# Minibinder edits against an Enterobacterales tail fiber assembly protein

Target, the tail fiber assembly protein: MLFSLATQAFYDPNANYGANLPSDVLTVTADQYTQFYSAINDNKYIYKSGDDFLISDSRPDKYYAWDLATNTWVITEAMATKKQNDIAVALKQTASSEVTRSSTQISILSDKLELLDFSGAETSDSVTATLTLWKKYRIGCNSVVTGIAIELPVAPDA

Starting binder: QIEIDPDLAARAIELAIEVLTGELEGKLSEEDRRALERALDAFENGDDEDELYFNRAYSIVAPYIQ

Predicted complex (target, then binder):
Amino acid sequence: MLFSLATQAFYDPNANYGANLPSDVLTVTADQYTQFYSAINDNKYIYKSGDDFLISDSRPDKYYAWDLATNTWVITEAMATKKQNDIAVALKQTASSEVTRSSTQISILSDKLELLDFSGAETSDSVTATLTLWKKYRIGCNSVVTGIAIELPVAPDA
Amino acid sequence: QIEIDPDLAARAIELAIEVLTGELEGKLSEEDRRALERALDAFENGDDEDELYFNRAYSIVAPYIQ
């Protein structure tokens, strides 16, 4: 099996790739094939230092790219900004869903108090305490939705 | 420093989908199948290393291209 450091891929020496066969392909041993294929499927990069093949640590996340000059995973300022924006979008989406979920919990608990319809070990005092926790949680989640807060509160049922 | 032709990269991803969902799935090694699945995930999610995943997808599916 052939391996290209430039493309981080294996090539069958019996297959026809035409002009798309990398010029830097090297023959690898059966042991190298197994080791390198396991590594690249674990988001690792294969590189050389002198005559030795080396295997990087796993890519930290999708915003990192391999830097050939340093043989390290690096994140650019542009990708760090994109990562922070994506995190902020995902956080607001989660917070919005938690506002909806807490509203359902609050409605159920409010109905129990209004009708005095308790189950198990529930009491008016315990349901009131739980309702208060869910109301505080909903307020915290809505603060994330509006951008006032940057961190979700801990849910009453966590 | 090898850049993949964008049209060739798109063709490799299309073939990877056909291989993973079609009759060729049983012909792949486990490692090839995992590599194709990772390439499709990277392509769908706009991964910054998508060129790397295209190279891997192409290397696996190219033997099946006429």
């Amino acid at each position: 099996m052939l391996f290209s450091l430039a493309t981080q891929a294996f090539y069958d020496p019996n297959a026809n790739y035409g002009a798309n066969l990398p010029s830097d392909v090297l023959t690898v041993t059966a042991d190298q094939y197994t080791q390198f294929y396991s590594a690249i499927n674990d988001n690792k990069y294969i590189y050389k230092s002198g005559d030795d093949f080396l295997i990087s640590d796993s890519r930290p996340d999708k915003y990192y790219a391999w830097d050939l000059a340093t043989n390290t995973w690096v994140i650019t300022e542009a990708m760090a900004t994109k990562k922070q924006n994506d995190i902020a979008v995902a956080l607001k989406q989660t917070a919005s869903s938690e506002v909806t979920r807490s509203s359902t919990q609050i409605s159920i608990l409010s109905d129990k108090l209004e009708l005095l319809d308790f189950s198990g070990a529930e009491t008016s005092d315990s349901v009131t305490a739980t309702l208060t926790l869910w109301k505080k949680y909903r307020i915290g989640c809505n603060s994330v939705v509006t951008g006032i807060a940057i961190e979700l509160p801990v849910a009453p049922d966590a | 420093q090898i850049e993949i032709d964008p049209d060739l990269a798109a063709r490799a991803i299309e073939l990877a989908i056909e291989v993973l969902t079609g009759e060729l799935e049983g012909k792949l090694s486990e490692e090839d199948r995992r590599a194709l699945e990772r390439a499709l995930d990277a392509f769908e999610n706009g991964d910054d290393e998508d060129e790397l995943y295209f190279n891997r997808a192409y290397s696996i599916v190219a033997p099946y291209i006429q």

The binder's helix 3 lies against target Y37 and N41. The following loop reaches target R59, K62, A65 and M79, and helix 4 runs along target T7 to Y11 toward Y17 and N20.

All structures here are modelled, and every verdict on binding is a prediction drawn from them rather than a measurement. Each candidate edits the binder and is compared with the reference, the best design so far.

## The two contact helices

If you make R38T/Y58E/A62Y in the starting binder, predicted binding goes down. Binder R38 hydrogen-bonds to the backbone of target N41, and binder Y58 both bonds to and rests on target N20. Neither shorter replacement keeps a steady contact, while the new tyrosine at 62 only meets target Y17, as alanine already does.

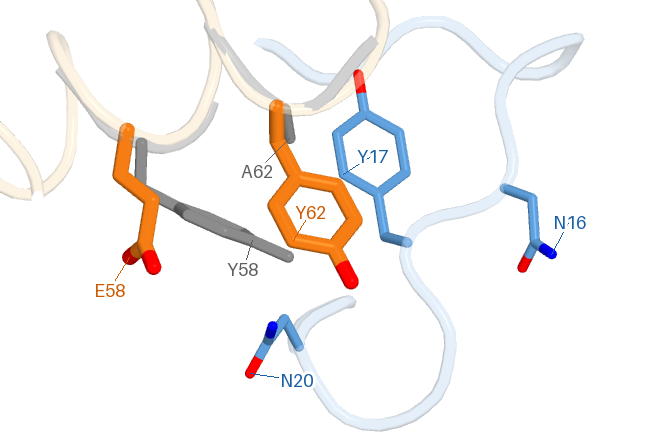
A62Y and Y58E near target N16, Y17 and N20, with old side chains gray, new ones orange and target residues blue. Throughout, dashed lines are the polar contacts of just the one model drawn; the discussion ignores those that don't recur across predictions.

Consider A35Y/R38D/A62M, which is predicted to worsen binding sharply. The binder cannot be placed with confidence, so there are no new contacts to read. A tyrosine may crowd the spot where binder A35 meets target Y37, and an aspartate at 38 may repel target D42, but both are conjectures.

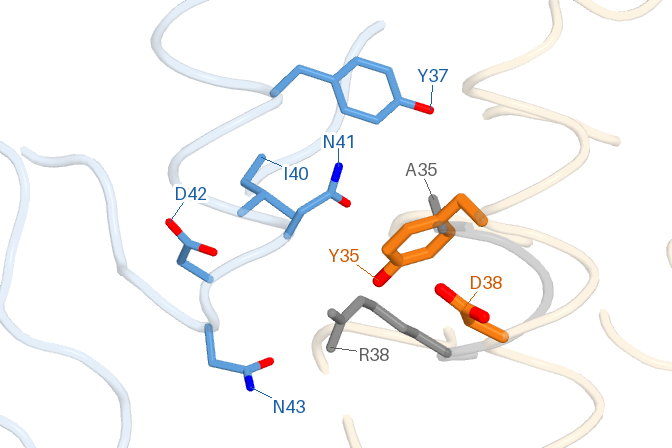
A35Y and R38D beside target Y37, I40, N41, D42 and N43.

In terms of predicted binding, E31S/L52R/A62L is a step backward. The arginine at 52 extends beyond leucine's partner, target Q8, to reach Y45 and W73 and bond with N43 and the K44 backbone. The serine bonds to target Y37 instead of N41, and the leucine at 62 adds target N20. However, binder R34, A35 and R56 each lose packing, which may outweigh these additions.

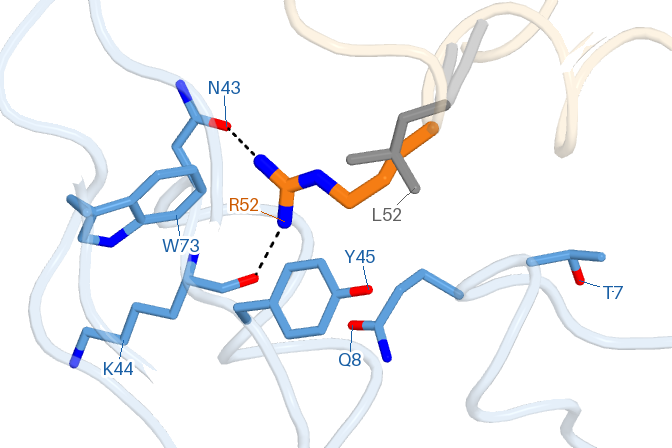
L52R among target T7, Q8, N43, K44, Y45 and W73.

Taken together, D32M/D48Q/A62V appears binding-neutral in the model, and the starting design remains the reference. Methionine trades a hydrogen bond to target Y37 for packing on it. The glutamine and valine keep their predecessors' partners, target M79 and Y17, consistent with little net change.

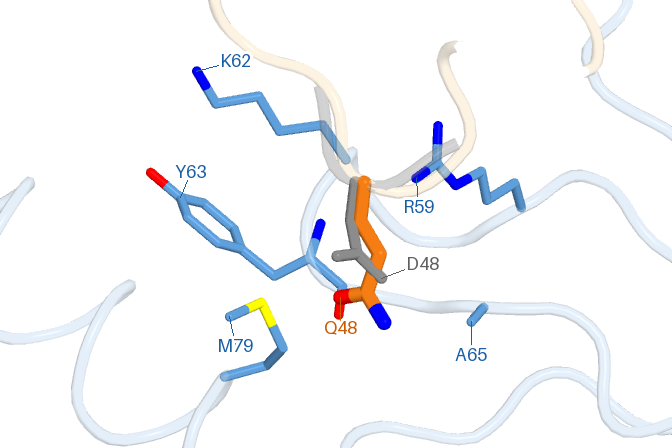
D48Q with target R59, K62, Y63, A65 and M79.

If you make A35L/D48E/S59Q, predicted binding drops steeply. The leucine and glutamate both touch more of the target, but the glutamine loses binder S59's hydrogen bond to the target F10 backbone and its packing on Y11. Binder R56 and P63 also shed contacts, suggesting that helix 4 sits less well with a longer side chain at 59.

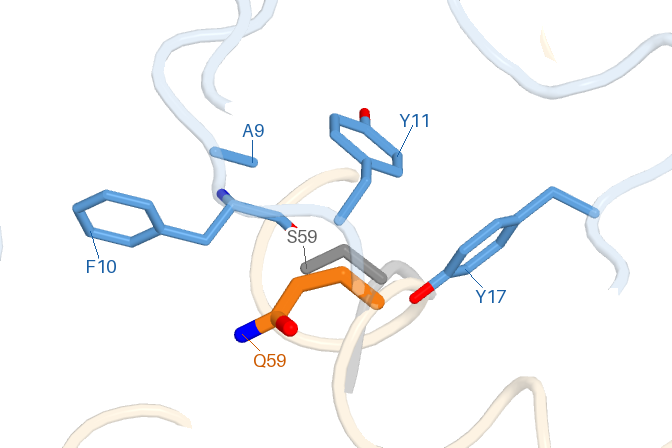
S59Q against target A9, F10, Y11 and Y17.

## The loop and its flanking helices

Consider E49M/R56Q/A62V, which is predicted to improve binding and becomes the reference. Binder E49 lies against target R59 and A65 and bonds to the W66 backbone. Methionine gives up that bond but adds target Y45 and W73, rings that suit a flexible nonpolar chain. The glutamine keeps arginine's bond to the target Q8 backbone with less packing, and the valine stays on target Y17. Methionine is a plausible source of the gain, though it is not tested alone.

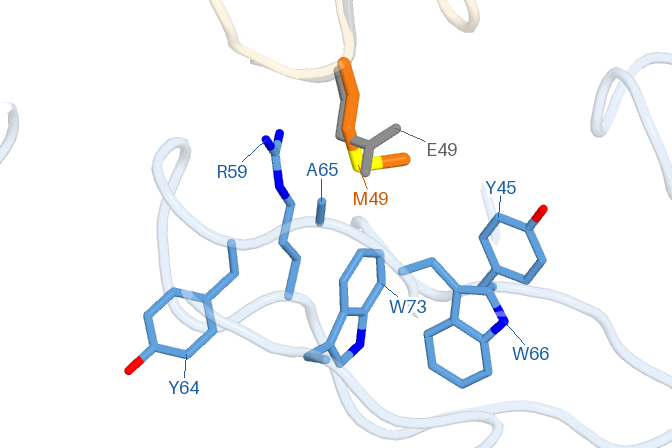
E49M among target Y45, R59, Y64, A65, W66 and W73.

In terms of predicted binding, E31I/D32G/R34A falls far behind the new reference. No reliable bound arrangement emerges. The original three residues hold helix 3 against target Y37 and N41, and glycine tends to destabilize helices, so either lost contacts or a looser helix could be responsible.

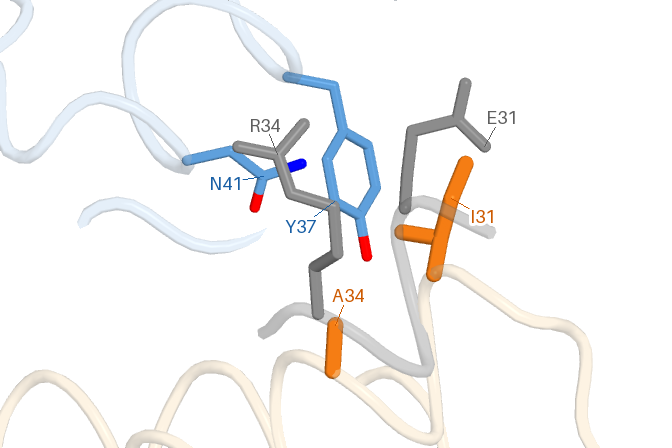
E31I and R34A opposite target Y37 and N41.

Taken as a pair, Y53W/S59Y appears strongly unfavorable to modelled binding. Tryptophan loses binder Y53's hydrogen bond to target R59 and finds no lasting partner. The tyrosine at 59 still touches target Y11 but loses the bonds to F10 and Y17, and neighboring binder Y58 leaves target N20. Again, position 59 seems short of room.

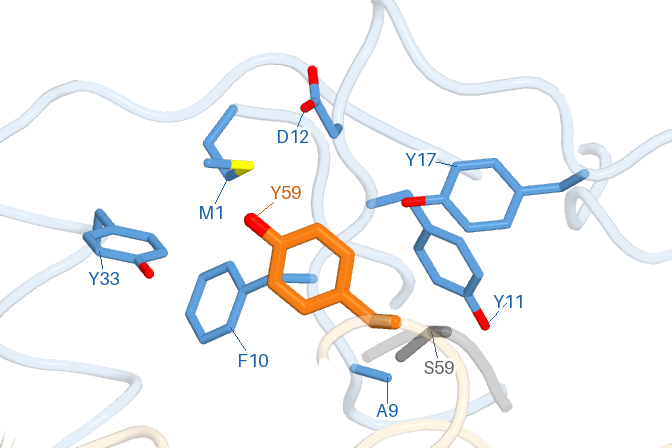
S59Y with target M1, A9, F10, Y11, D12, Y17 and Y33.

If you make R38P/D47V, predicted binding falls a long way. Proline removes binder R38's contacts with target I40, N41 and N43, and may distort helix 3. Valine cannot replace binder D47's salt bridge to target R59. Binder D50 picks up that bridge, but the loop still loses contact with target K62, M79 and Y45.

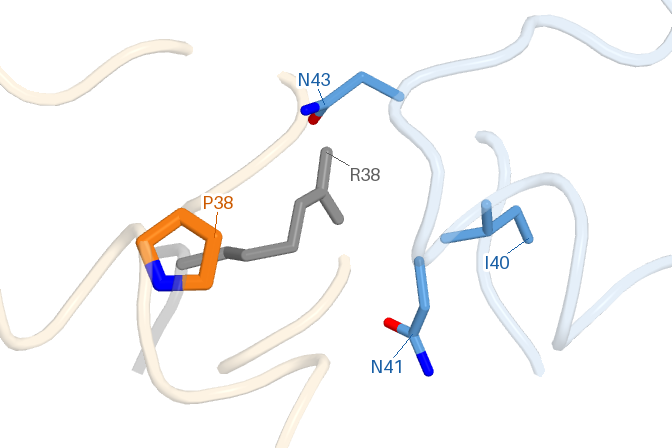
R38P beside target I40, N41 and N43.

Consider R38Y/M49A/P63F, which is expected to weaken binding greatly. Alanine no longer reaches target Y45 and W73 and only grazes nearby residues, supporting the idea that position 49 needs nonpolar length. The tyrosine rests on target N41 without arginine's hydrogen bonds, and the phenylalanine exchanges target A15 and Y17 for the charged D12.

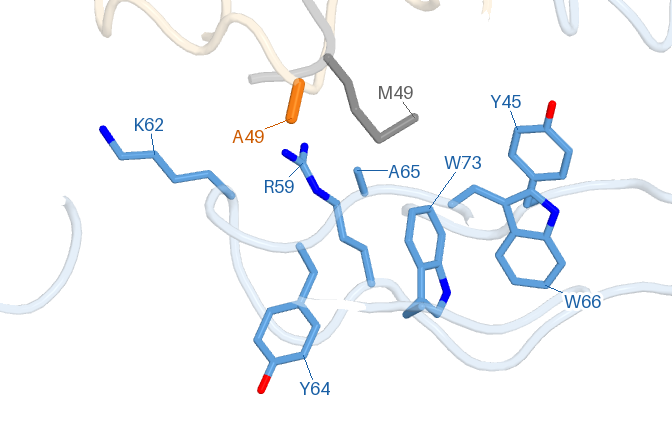
M49A with target Y45, R59, K62, Y64, A65, W66 and W73.

In terms of predicted binding, D32M/D47L is a large step backward. Methionine again packs against target Y37, while leucine loses the salt bridge to target R59. As with valine at 47, binder D50 takes over the bridge and the loop loses target M79 and Y45. Since D32M appears earlier in a neutral candidate, D47L is the likelier cause, although the backgrounds differ.

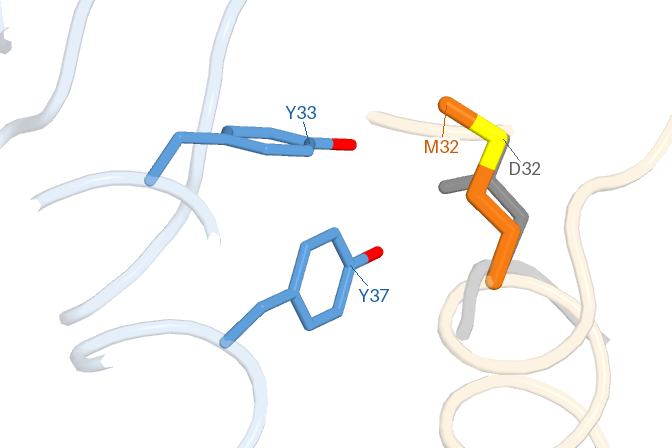
D32M next to target Y33 and Y37.

## Along the target's N-terminal stretch and Y37 helix

Taken together, D32E/L52F/Q66L appears to disfavor binding heavily in the model. The glutamate and leucine give up hydrogen bonds to target Y37 and the N16 backbone, leaving only packing. The phenylalanine trades target T7 for Y45, which binder M49 loses, so the two side chains may compete for that ring.

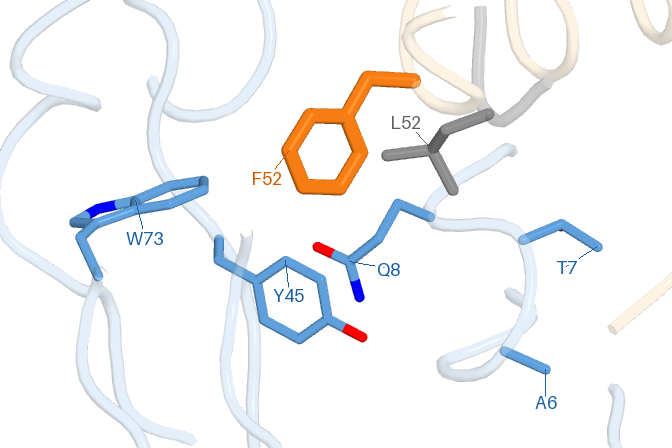
L52F among target A6, T7, Q8, Y45 and W73.

If you make A35I/Y53M/V62T, predicted binding goes down markedly. Isoleucine adds target I40, but position 35 loses its backbone bond to target N41. Methionine lacks tyrosine's hydroxyl for bonding to target R59, and binder D47 loses its bridge to the same arginine. Threonine stays on target Y17, so the visible losses lie in helix 3 and around the loop.

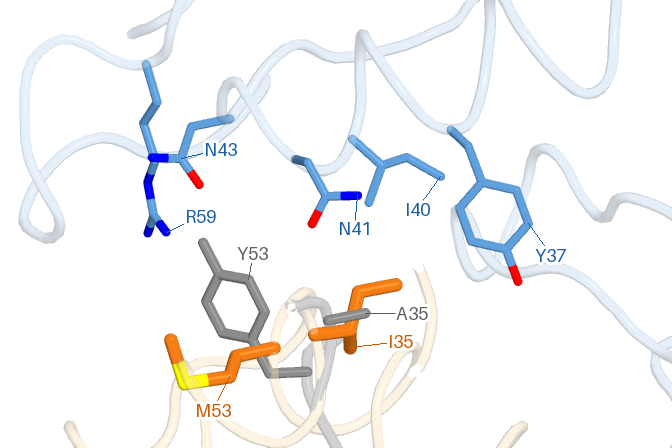
A35I and Y53M with target Y37, I40, N41, N43 and R59.

Consider A35V/L52F/P63R, which is predicted to worsen binding. This time phenylalanine keeps target T7 and Q8 while adding Y45. Yet valine, like isoleucine, loses the backbone bond to target N41, and arginine leaves target A15 and Y17 for D12 without forming a salt bridge. The extra aromatic contact apparently does not compensate.

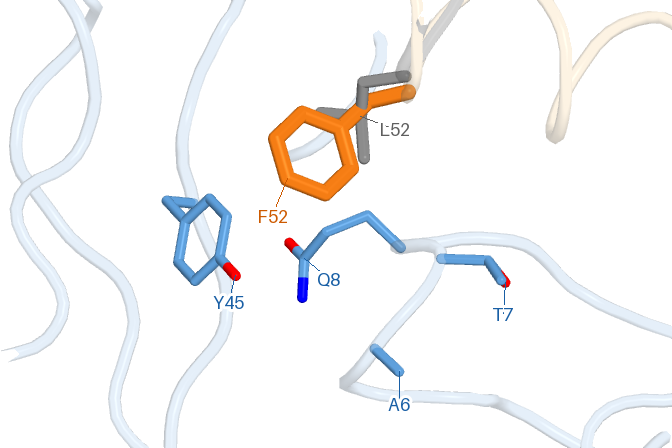
L52F beside target A6, T7, Q8 and Y45.

In terms of predicted binding, D32E/R38L/Q56E is far below the reference. The glutamate at 32 only brushes target Y37, and leucine cannot make binder R38's hydrogen bonds. The glutamate at 56 bonds to target Y37 instead of the Q8 backbone, plausibly because a carboxylate, unlike glutamine's amide, cannot donate to a backbone carbonyl.

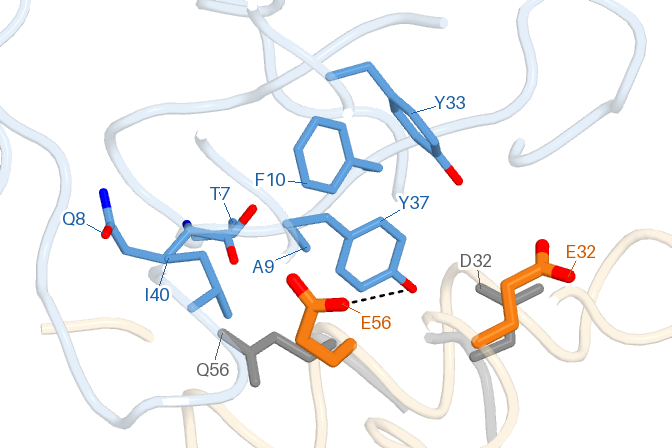
Q56E and D32E with target T7, Q8, A9, F10, Y33, Y37 and I40.

Taken as a pair, D48P/L52N appears to favor binding in the model and becomes the reference. Proline extends the loop's packing from target M79 to Y63 and A65, and may stiffen it. Asparagine keeps leucine's contacts with target T7 and Q8 and adds hydrogen bonds to the A6 and T7 backbone, a good use for a short amide. Either edit or both could account for the gain.

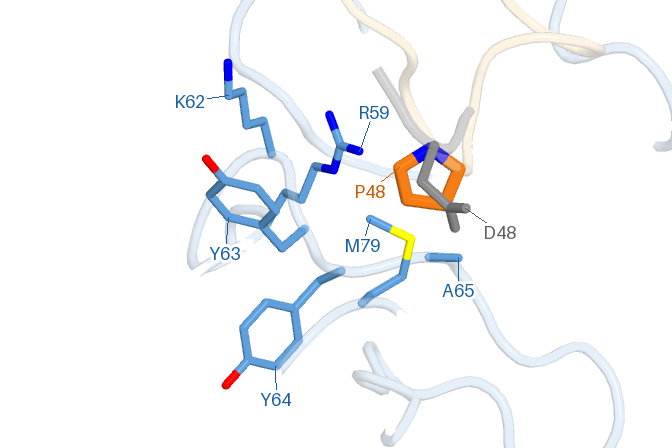
D48P against target R59, K62, Y63, Y64, A65 and M79.

## Around target N41 and N20

If you make R38K/Y58H in this reference, predicted binding goes down sharply. Lysine replaces a hydrogen bond to target N41 with bonds to I40 and N43, and is not obviously deficient. Histidine still touches target N20 but loses tyrosine's bond to it and the packing on target Y17. Binder I2 and L8 also lose contacts, hinting that the larger ring helps seat this end of the binder.

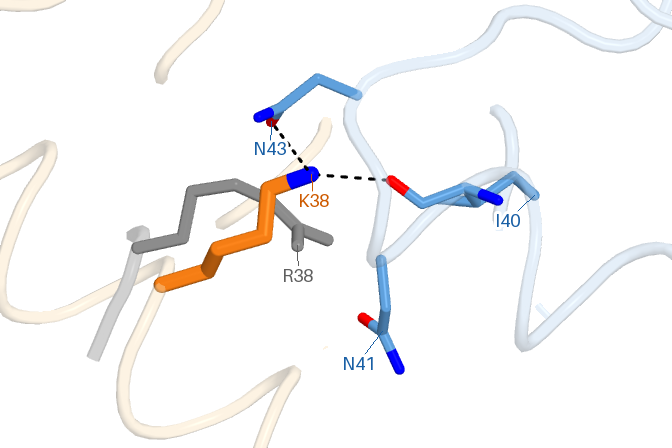
R38K beside target I40, N41 and N43.

Consider E31L/R38K/N55H, which is predicted to lower binding. Leucine adds target S38, but position 31 loses its backbone bond to Y37. Lysine again bonds to target I40 and N43, and histidine stays on target T7. Farther away, binder P48 loses target Y63 and A65. The contacts do not show which edit is responsible.

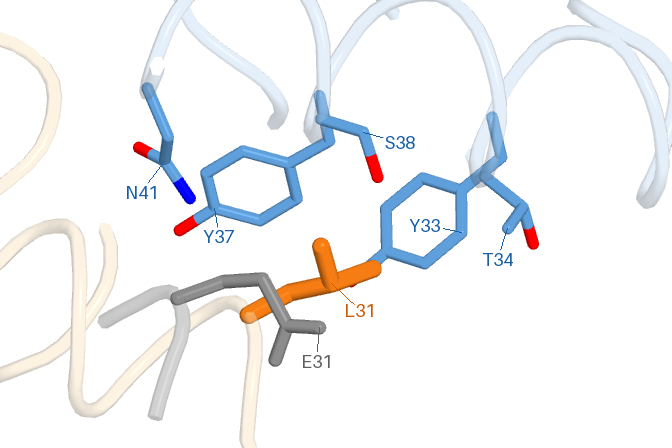
E31L with target Y33, T34, Y37, S38 and N41.

## The whole interface

The best design carries E49M/R56Q/A62V and D48P/L52N. It is predicted to bind far better than the start, with a confidently modelled interface.

Final binder: QIEIDPDLAARAIELAIEVLTGELEGKLSEEDRRALERALDAFENGDPMDENYFNQAYSIVVPYIQ

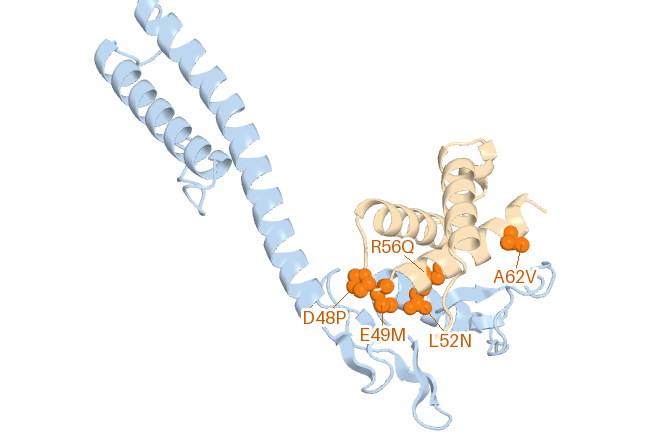
The final complex, with the target pale blue, the binder pale orange and side chains that differ from the start as orange spheres.

Because edits always come in groups, preferences at single positions are inferences. In the binder's loop, the predictions favor an acid at 47 for target R59, proline at 48 against target Y63, A65 and M79, and a long nonpolar side chain at 49 reaching target Y45 and W73.

On helix 4, they favor compact polar groups that bond to the target backbone from A6 to F10: asparagine at 52, glutamine at 56 and serine at 59. Binder tyrosines at 53 and 58 supply hydrogen bonds to target R59 and N20, while V62 and P63 cover target Y17. On helix 3, they favor keeping binder E31, D32, R34, a small A35 and R38 against target Y37 and N41.

The predictions argue against added bulk at binder positions 35, 52, 59 and 63, a nonpolar residue at 47, shortening 49, and replacing R38, even with lysine. Extra contacts at one position repeatedly coincide with losses elsewhere, so the models favor edits that keep the loop and both helices seated together.